The target is a phosphatidylethanolamine-binding family protein from Mycobacterium.

Target sequence: MPPPLRWENVPPGTESLALVVDDPDAPAGLYVHWVVTGIPPSTTGIGDGPLPQGASVSLNSAGKAEYFGPCPPAGTGVHHYRFQLYALNQPLTLASSTPAREATETIAKAATAEARIVGLFGG

Starting nanobody, numbered sequentially along the chain: QVQLQESGGGLVQPGGSLRLSCAASGFTFGDVGMRWYRQAPGEEREFVAFISYSGRYTNYADSVKGRFTISRDNGKNTLYLQMNSLKPEDTAVYFCVAQPLFSGDSWGQGTQVTVSS

Predicted complex (target, then binder):
């Protein structure tokens, strides 16, 4: 369901990666679609197969530990879906019961690098 | 063509201070998390500090925490590193680093900081 993502040049000293997919343009404000932690730093992509061993999915904004794909309500204009990769100089694997806001804040506070791709949906 | 140019390095006595600047162009600076790295002679590059695209979140290597402060001015496309209480082990070439998308890192040419008694 999630689109395939590829990356390279993970910074030296990185011990884990995290991925956050969200939509800041959702009607009720920021909506978290996917939160993945515990991604090994040797990983170069995600989304076209099973998650890497050790990876954990925390709750999305619907309260489920899964990817919730883009489905913007009709007539709400263009939505900016952000695919955000974080590098961390420490191991970080969050429980599958971790709420979306807590998970995304914990990741952002621990990050030592970040990258972003924006997808546009709706219209 | 990302361009990063560091400045502000120099020779300083132990306990002194320096402020490094990194002028950035060729990308939308306010959309990119920025980092400082350093490299002492004969050593690998070492992470120093990170600041998120908005400036809301920062992180530091344990060796500099409490002494160094990373900041950014998105209106001037400039990254800063305030270095206080400098020690001889802080002697290195300091690099600013941008990673504007999934395309990999862009590095400046570096500025030398030398701390000697």
């Amino acid at each position: 369901m999630p689109p395939p993502l590829r990356w390279e040049n993970v910074p030296p000293g990185t011990e884990s990666l995290a991925l956050v997919v969200d939509d800041p343009d959702a009607p009720a404000g920021l909506y978290v679609h996917w939160v993945v932690t515990g991604i090994p730093p040797s990983t170069t992509g995600i989304g076209d197969g099973p998650l890497p061993q050790g990876a954990s999915v925390s709750l999305n904004s619907a309260g489920k530990a899964e990817y919730f794909g883009p489905c913007p309500p009709a007539g709400t204009g263009v939505h900016h879906y952000r695919f955000q990769l974080y590098a961390l100089n420490q191991p970080l694997t969050l429980a599958s019961s971790t709420p979306a806001r807590e998970a995304t804040e914990t990741i952002a506070k621990a990050a030592t690098a970040e990258a972003r791709i924006v997808g546009l949906f709706g219209g | 063509q990302v361009q990063l140019q560091e400045s502000g390095g120099g020779l300083v006595q132990p306990g002194g201070s320096l402020r490094l600047s990194c002028a950035a162009s060729g990308f939308t600076f306010g959309d990119v998390g920025m980092r400082w790295y350093r490299q002492a002679p004969g050593e690998e590059r070492e992470f120093v500090a990170f600041i998120s695209y908005s400036g809301r979140y920062t992180n530091y290597a344990d060796s500099v925490k409490g002494r160094f402060t990373i900041s950014r001015d998105n209106g001037k496309n400039t990254l800063y590193l305030q270095m206080n209480s400098l020690k001889p082990e802080d002697t290195a070439v300091y690099f600013c680093v941008a990673q504007p998308l999934f395309s990999g890192d862009s590095w400046g040419q570096g500025t030398q900081v030398t701390v000697s008694s």

All structures and binding effects here were predicted by computer, not measured in a laboratory.

The first design made the mutation F102I in the nanobody's CDR3, where the phenylalanine lay against target residues W7, L85, A115, R116 and I117. Predicted binding was far weaker, and the model could not place the nanobody reliably. Isoleucine is also hydrophobic, but it is shorter and branches near the backbone, so it probably could not cover the same surface as the ring.

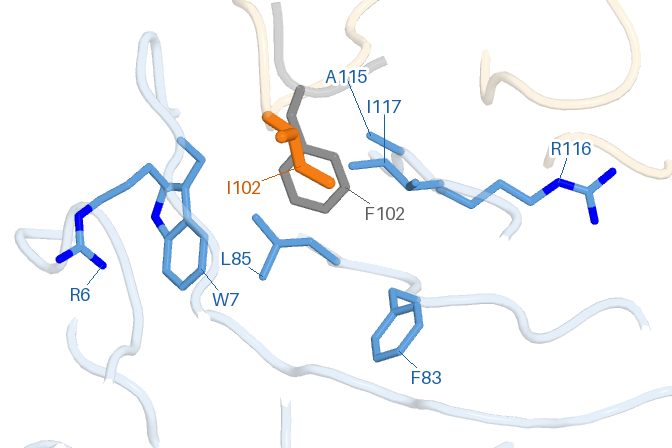
F102I near target W7, L85 and A115 to I117, with the old side chain in gray, the new one in orange and target residues in blue. Dashes in these pictures mark polar contacts in a single prediction; the text counts only contacts that most of the models share.

Next came Y57W in CDR2, whose tyrosine rested on A108 and K109 in a target helix. This design ranked worse than the start. The tryptophan kept those contacts and also reached E105, so touching more of the helix was not enough, and the contacts do not explain the loss.

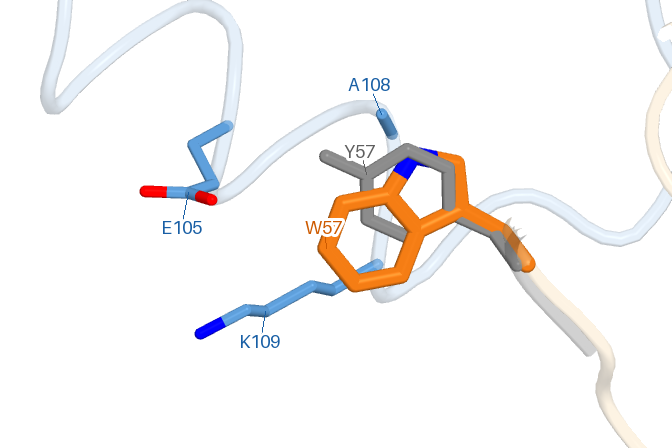
Y57W beside target E105, A108 and K109.

The third design combined R35L in CDR1 with F50V and S52M in CDR2. R35 had leaned on the target's P11 and A113, F50 had covered A111 through E114, and S52 had only grazed E114. Computed binding went down sharply, leaving no dependable model of the complex. Shrinking both R35 and F50 may have hollowed out the interface, though the blame cannot be assigned to any single mutation.

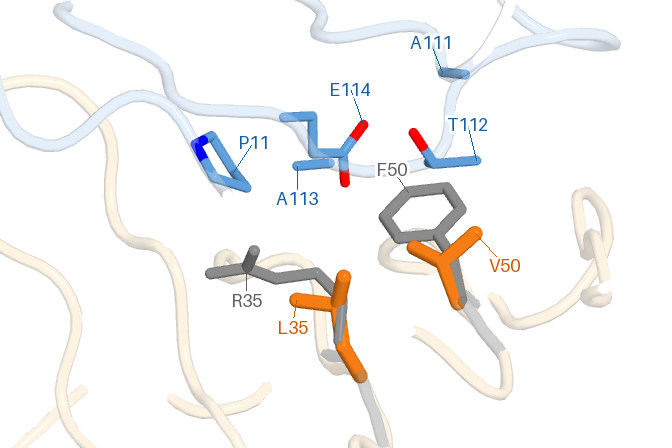
F50V and R35L, overlaid on the earlier design's pose, with target P11 and A111 to E114.

V32K replaced a CDR1 valine that made only glancing contact with the target's E114. The modelled interaction got stronger, and this design became the baseline, the one to be mutated and compared against. The lysine also just brushed E114, while the nanobody's L101 gained a contact with target V10. A positive charge near the glutamate may help, but no salt bridge appeared, so the reason is uncertain.

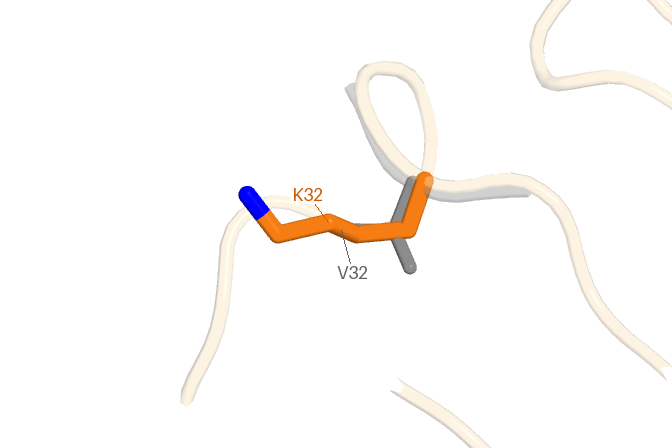
V32K, with no target residue near enough to be drawn.

The following design reversed that mutation with K32V and added G33S and F102M. In the baseline, K32 skimmed the target's E114, G33 made a backbone hydrogen bond to E114, and F102 sat against A115, R116 and I117. The combination was predicted to bind worse. The nanobody adopted a different pose, with S33 hydrogen bonded to target D25, M102 lying only on R116, and V32 making no lasting contact. Losing the glycine or the ring could have unsettled the original fit, but neither effect was isolated.

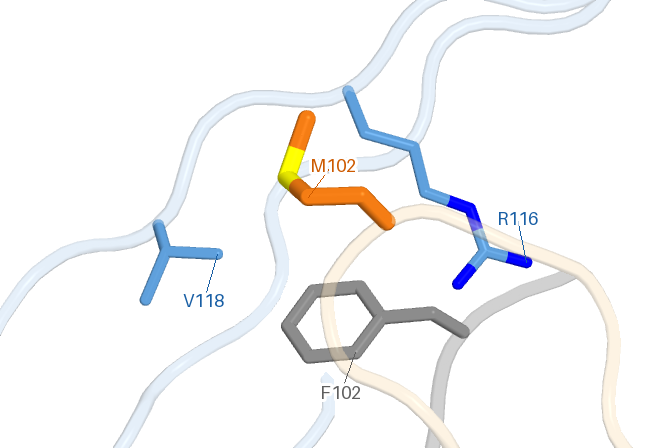
F102M near target R116 and V118, with the old binder overlaid on the new pose.

Y53L changed a CDR2 tyrosine that made a backbone hydrogen bond to the target's E114 and leaned on R116. Predicted binding was weaker. The leucine kept the hydrogen bond and touched both residues, but contacts shifted in CDR1. The nanobody's D31 gained a salt bridge and backbone pairing with R116, while G33 lost its bond to E114 and R35 lost contact with A113. In this setting, the losses apparently outweighed the gains.

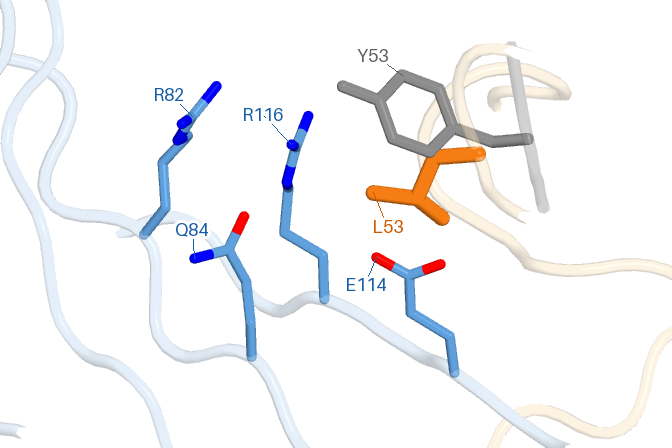
Y53L among target R82, Q84, E114 and R116.

In CDR1, D31F replaced an aspartate that made a backbone hydrogen bond to the target's R116. The design ranked far worse than the baseline. The phenylalanine hardly reached R116, and the hydrogen bond was gone. A small, negative side chain probably suits the arginine's surroundings much better than a bulky, uncharged ring.

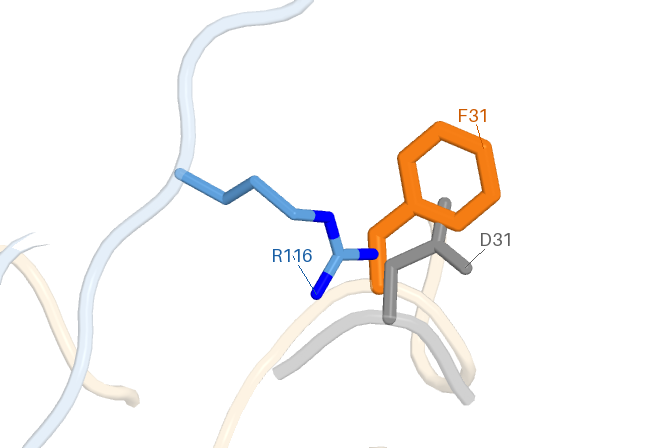
D31F next to target R116.

Q99N shortened a CDR3 glutamine that had no consistent contact with the target. Computed binding was essentially unchanged, and the baseline kept Q99. The asparagine made only faint contact with target E114 and A115, which suggests that neither amide contributed much at this stage.

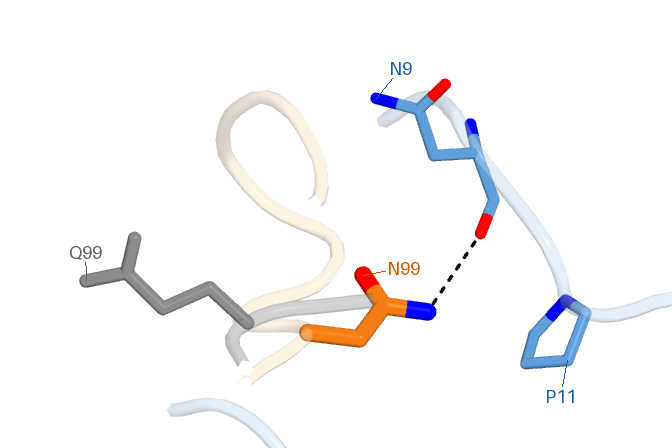
Q99N with target N9 and P11.

Back in CDR2, S52E altered the serine that lightly touched the target's E114. The modelled interaction got much weaker, and no trustworthy pose emerged. The mutation would put a longer, negative side chain beside another glutamate, so charge repulsion and crowding are both plausible causes.

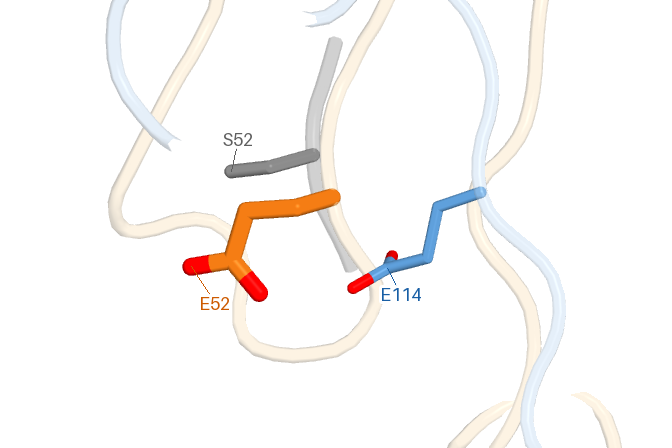
S52E beside target E114.

P100S removed a CDR3 proline that rested against the target's P11. Computed binding went up, and the mutation joined V32K in the baseline. The serine itself only brushed target E8, N9 and A115. Elsewhere on the nanobody, R35 gained a hydrogen bond to the backbone of target T112, and L101 lost its contact with V10. Proline restricts the backbone, so replacing it may have let the loop settle more comfortably.

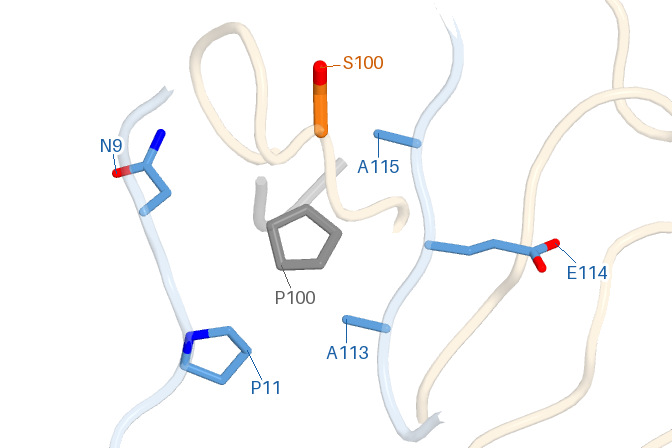
P100S near target N9, P11 and A113 to A115.

The next design brought together K32R, Y53L and L101F. K32 had been at the fringe of the target's E114, and Y53 had made a backbone hydrogen bond to that residue. L101, in CDR3, had paired backbone to backbone with target E8 and nestled against P11, L85 and A113 through A115. This design was predicted to bind better, and all three mutations were carried forward.

F101 kept the E8 bond and most of the leucine's contacts, giving up P11 but reaching V10 and A87. R32 still only skimmed E114, while L53 kept its hydrogen bond and lay against E114 and R116. The nanobody's D31 and G33 gained backbone pairing with R116 and E114 respectively, although R35 lost its bond to T112 and F102 lost contact with L85. Fuller hydrophobic packing and better backbone pairing could explain the gain, but no mutation can take the credit alone. Y53L had ranked worse by itself, so it either depended on its new context or was offset by the others.

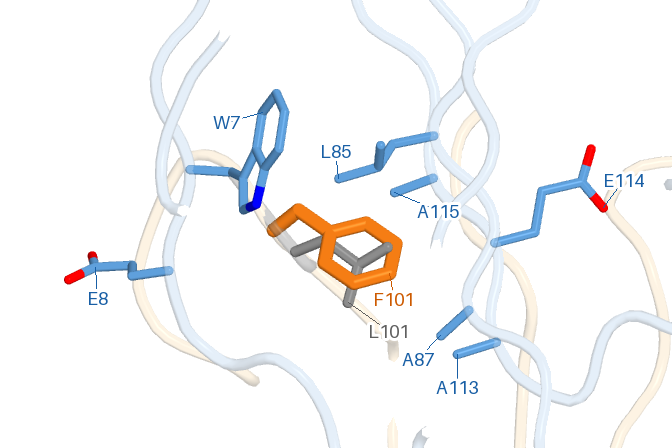
L101F among target W7, E8, L85, A87 and A113 to A115.

D31F was then tried on this baseline, where the aspartate lay against the target's R116 and held it through both a salt bridge and a backbone hydrogen bond. Predicted binding fell steeply, and the model found no convincing arrangement for the pair. Phenylalanine cannot form the salt bridge, but it had also fared badly before that bridge was present, so its bulk may matter too.

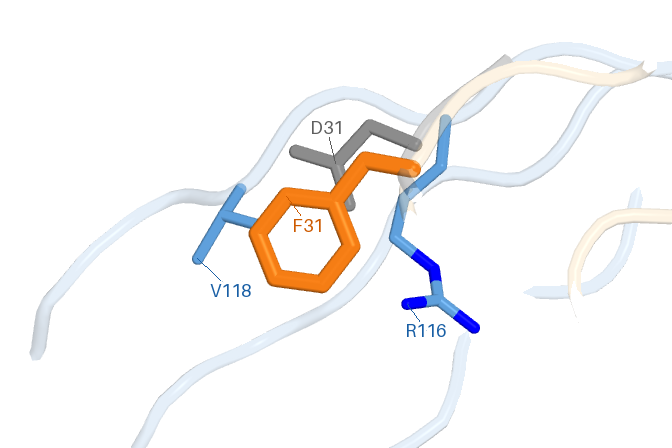
D31F, overlaid on the earlier design's pose, with target R116 and V118.

F50Y added a hydroxyl to the CDR2 ring that covered target A111 through E114. The result ranked far worse. The tyrosine kept those contacts and even formed a hydrogen bond with E114, but the nanobody's L53 lost its backbone bond to the same residue. The hydroxyl may have competed for E114 or nudged the loop out of position, showing that a new hydrogen bond can come at the cost of an existing one.

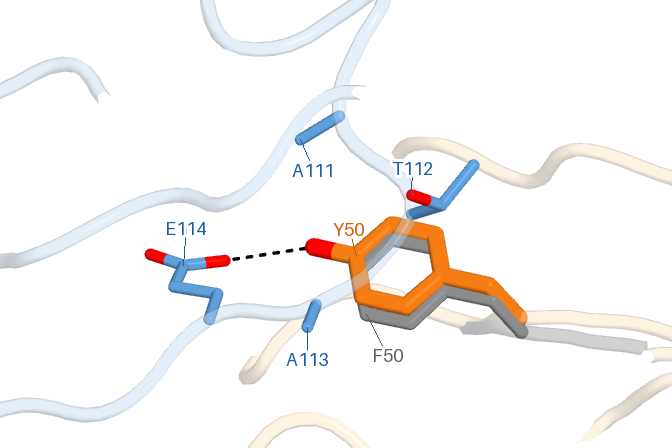
F50Y against target A111 to E114.

Another design placed one mutation in each CDR: G30S, S54E and S103R. G30 had been in marginal contact with the target's R116, S54 had no regular partner, and S103 had made a backbone hydrogen bond to N9. Predicted binding stayed about level, so none of them was kept. E54 formed a salt bridge with R116, while S30 and R103 preserved the earlier contacts. The new bridge may have added little because the nanobody's D31 already paired with that arginine, or the other mutations may have cancelled its benefit.

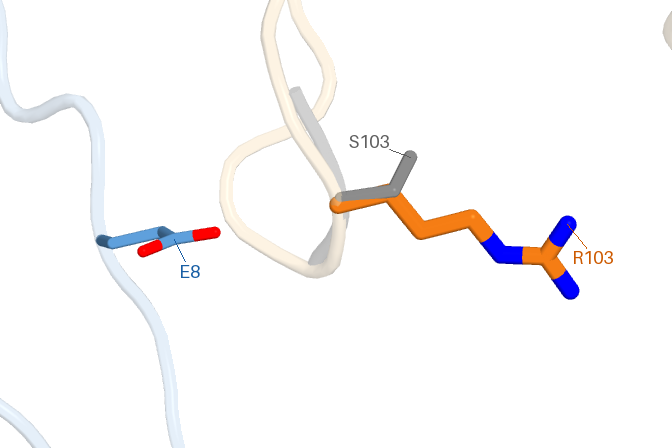
S103R near target E8.

G30S was also combined with D31F and F102V. G30 grazed the target's R116, D31 held it by a salt bridge and backbone pairing, and F102 spread across L5, W7, A115, R116 and I117. The design was predicted to bind far worse and could not be positioned with any certainty. D31F alone had been very costly on this baseline, so the result says little about the other two mutations, although it agrees with the earlier losses when F102 was replaced.

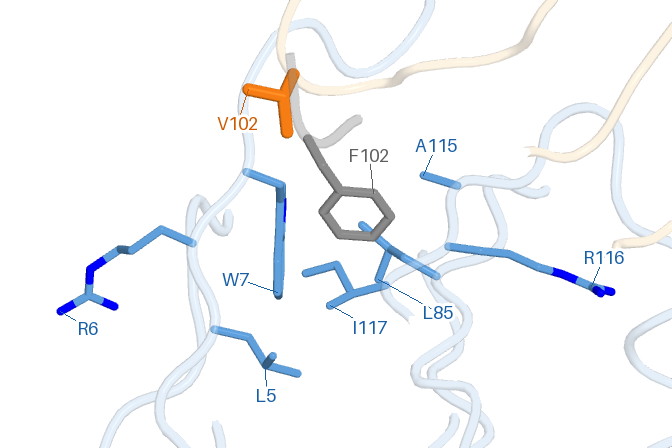
F102V near target L5 to W7, L85 and A115 to I117.

F101V changed the CDR3 phenylalanine that paired its backbone with the target's E8 and sat among V10, L85, A87 and A113 through A115. Computed binding dropped heavily, and no reliable pose remained. Both leucine and phenylalanine had been accommodated here, so valine is probably too short to fill this largely hydrophobic site.

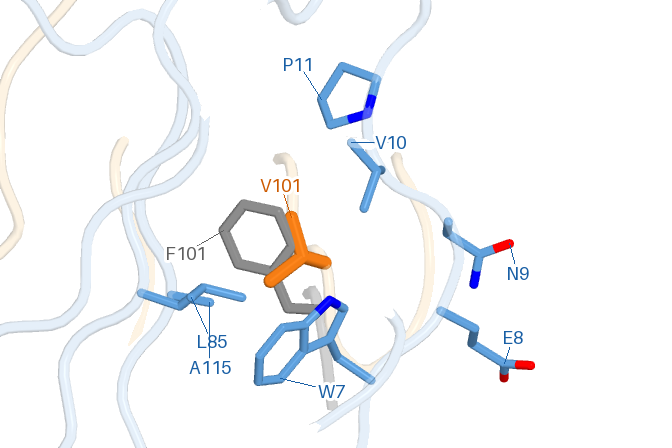
F101V among target W7 to P11, L85 and A115.

The best design overall was the one produced by K32R, Y53L and L101F. It differed from the start by V32R, Y53L, P100S and L101F, ranked far better, and had a confidently predicted interface.

Its sequence: QVQLQESGGGLVQPGGSLRLSCAASGFTFGDRGMRWYRQAPGEEREFVAFISLSGRYTNYADSVKGRFTISRDNGKNTLYLQMNSLKPEDTAVYFCVAQSFFSGDSWGQGTQVTVSS

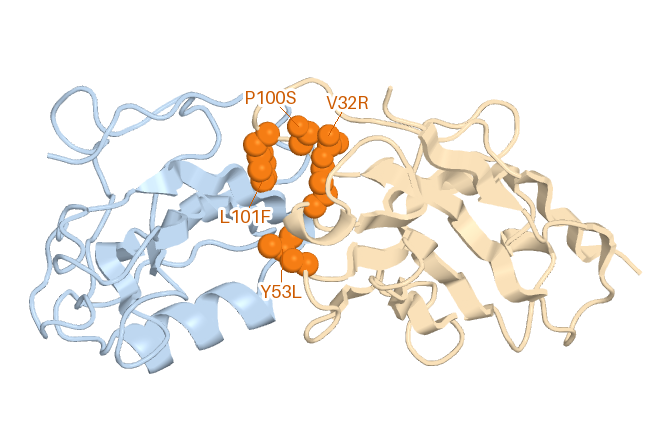
The whole final complex, with the target in pale blue, the nanobody in pale orange and the side chains that differ from the start as orange spheres.

The predictions favor a binder that follows the target's strand from T112 to I117 and fills the hydrophobic surface between it and the L5 to P11 loop. On the nanobody, that means a large hydrophobic side chain at 101 and phenylalanine at 102 and 50. Backbone hydrogen bonds from D31, G33 and L53 hold the target's R116 and E114, with the aspartate also matching the arginine's charge. Around this core, the nanobody's R35 rests on P11 and A113, Y57 and N59 meet the helix around K109, and Q99, F101 and S103 hydrogen bond to the loop at E8 and N9.

The models also prefer serine to proline at nanobody position 100 and a positive side chain at 32, while leucine at 53 was favorable only as part of a combination. They disfavor short, branched residues at 101 or 102, phenylalanine at 31, glutamate at 52, tyrosine at 50 and tryptophan at 57. Extra contacts did not by themselves ensure stronger predicted binding, so each is best judged by whether the existing packing and backbone bonds survive it.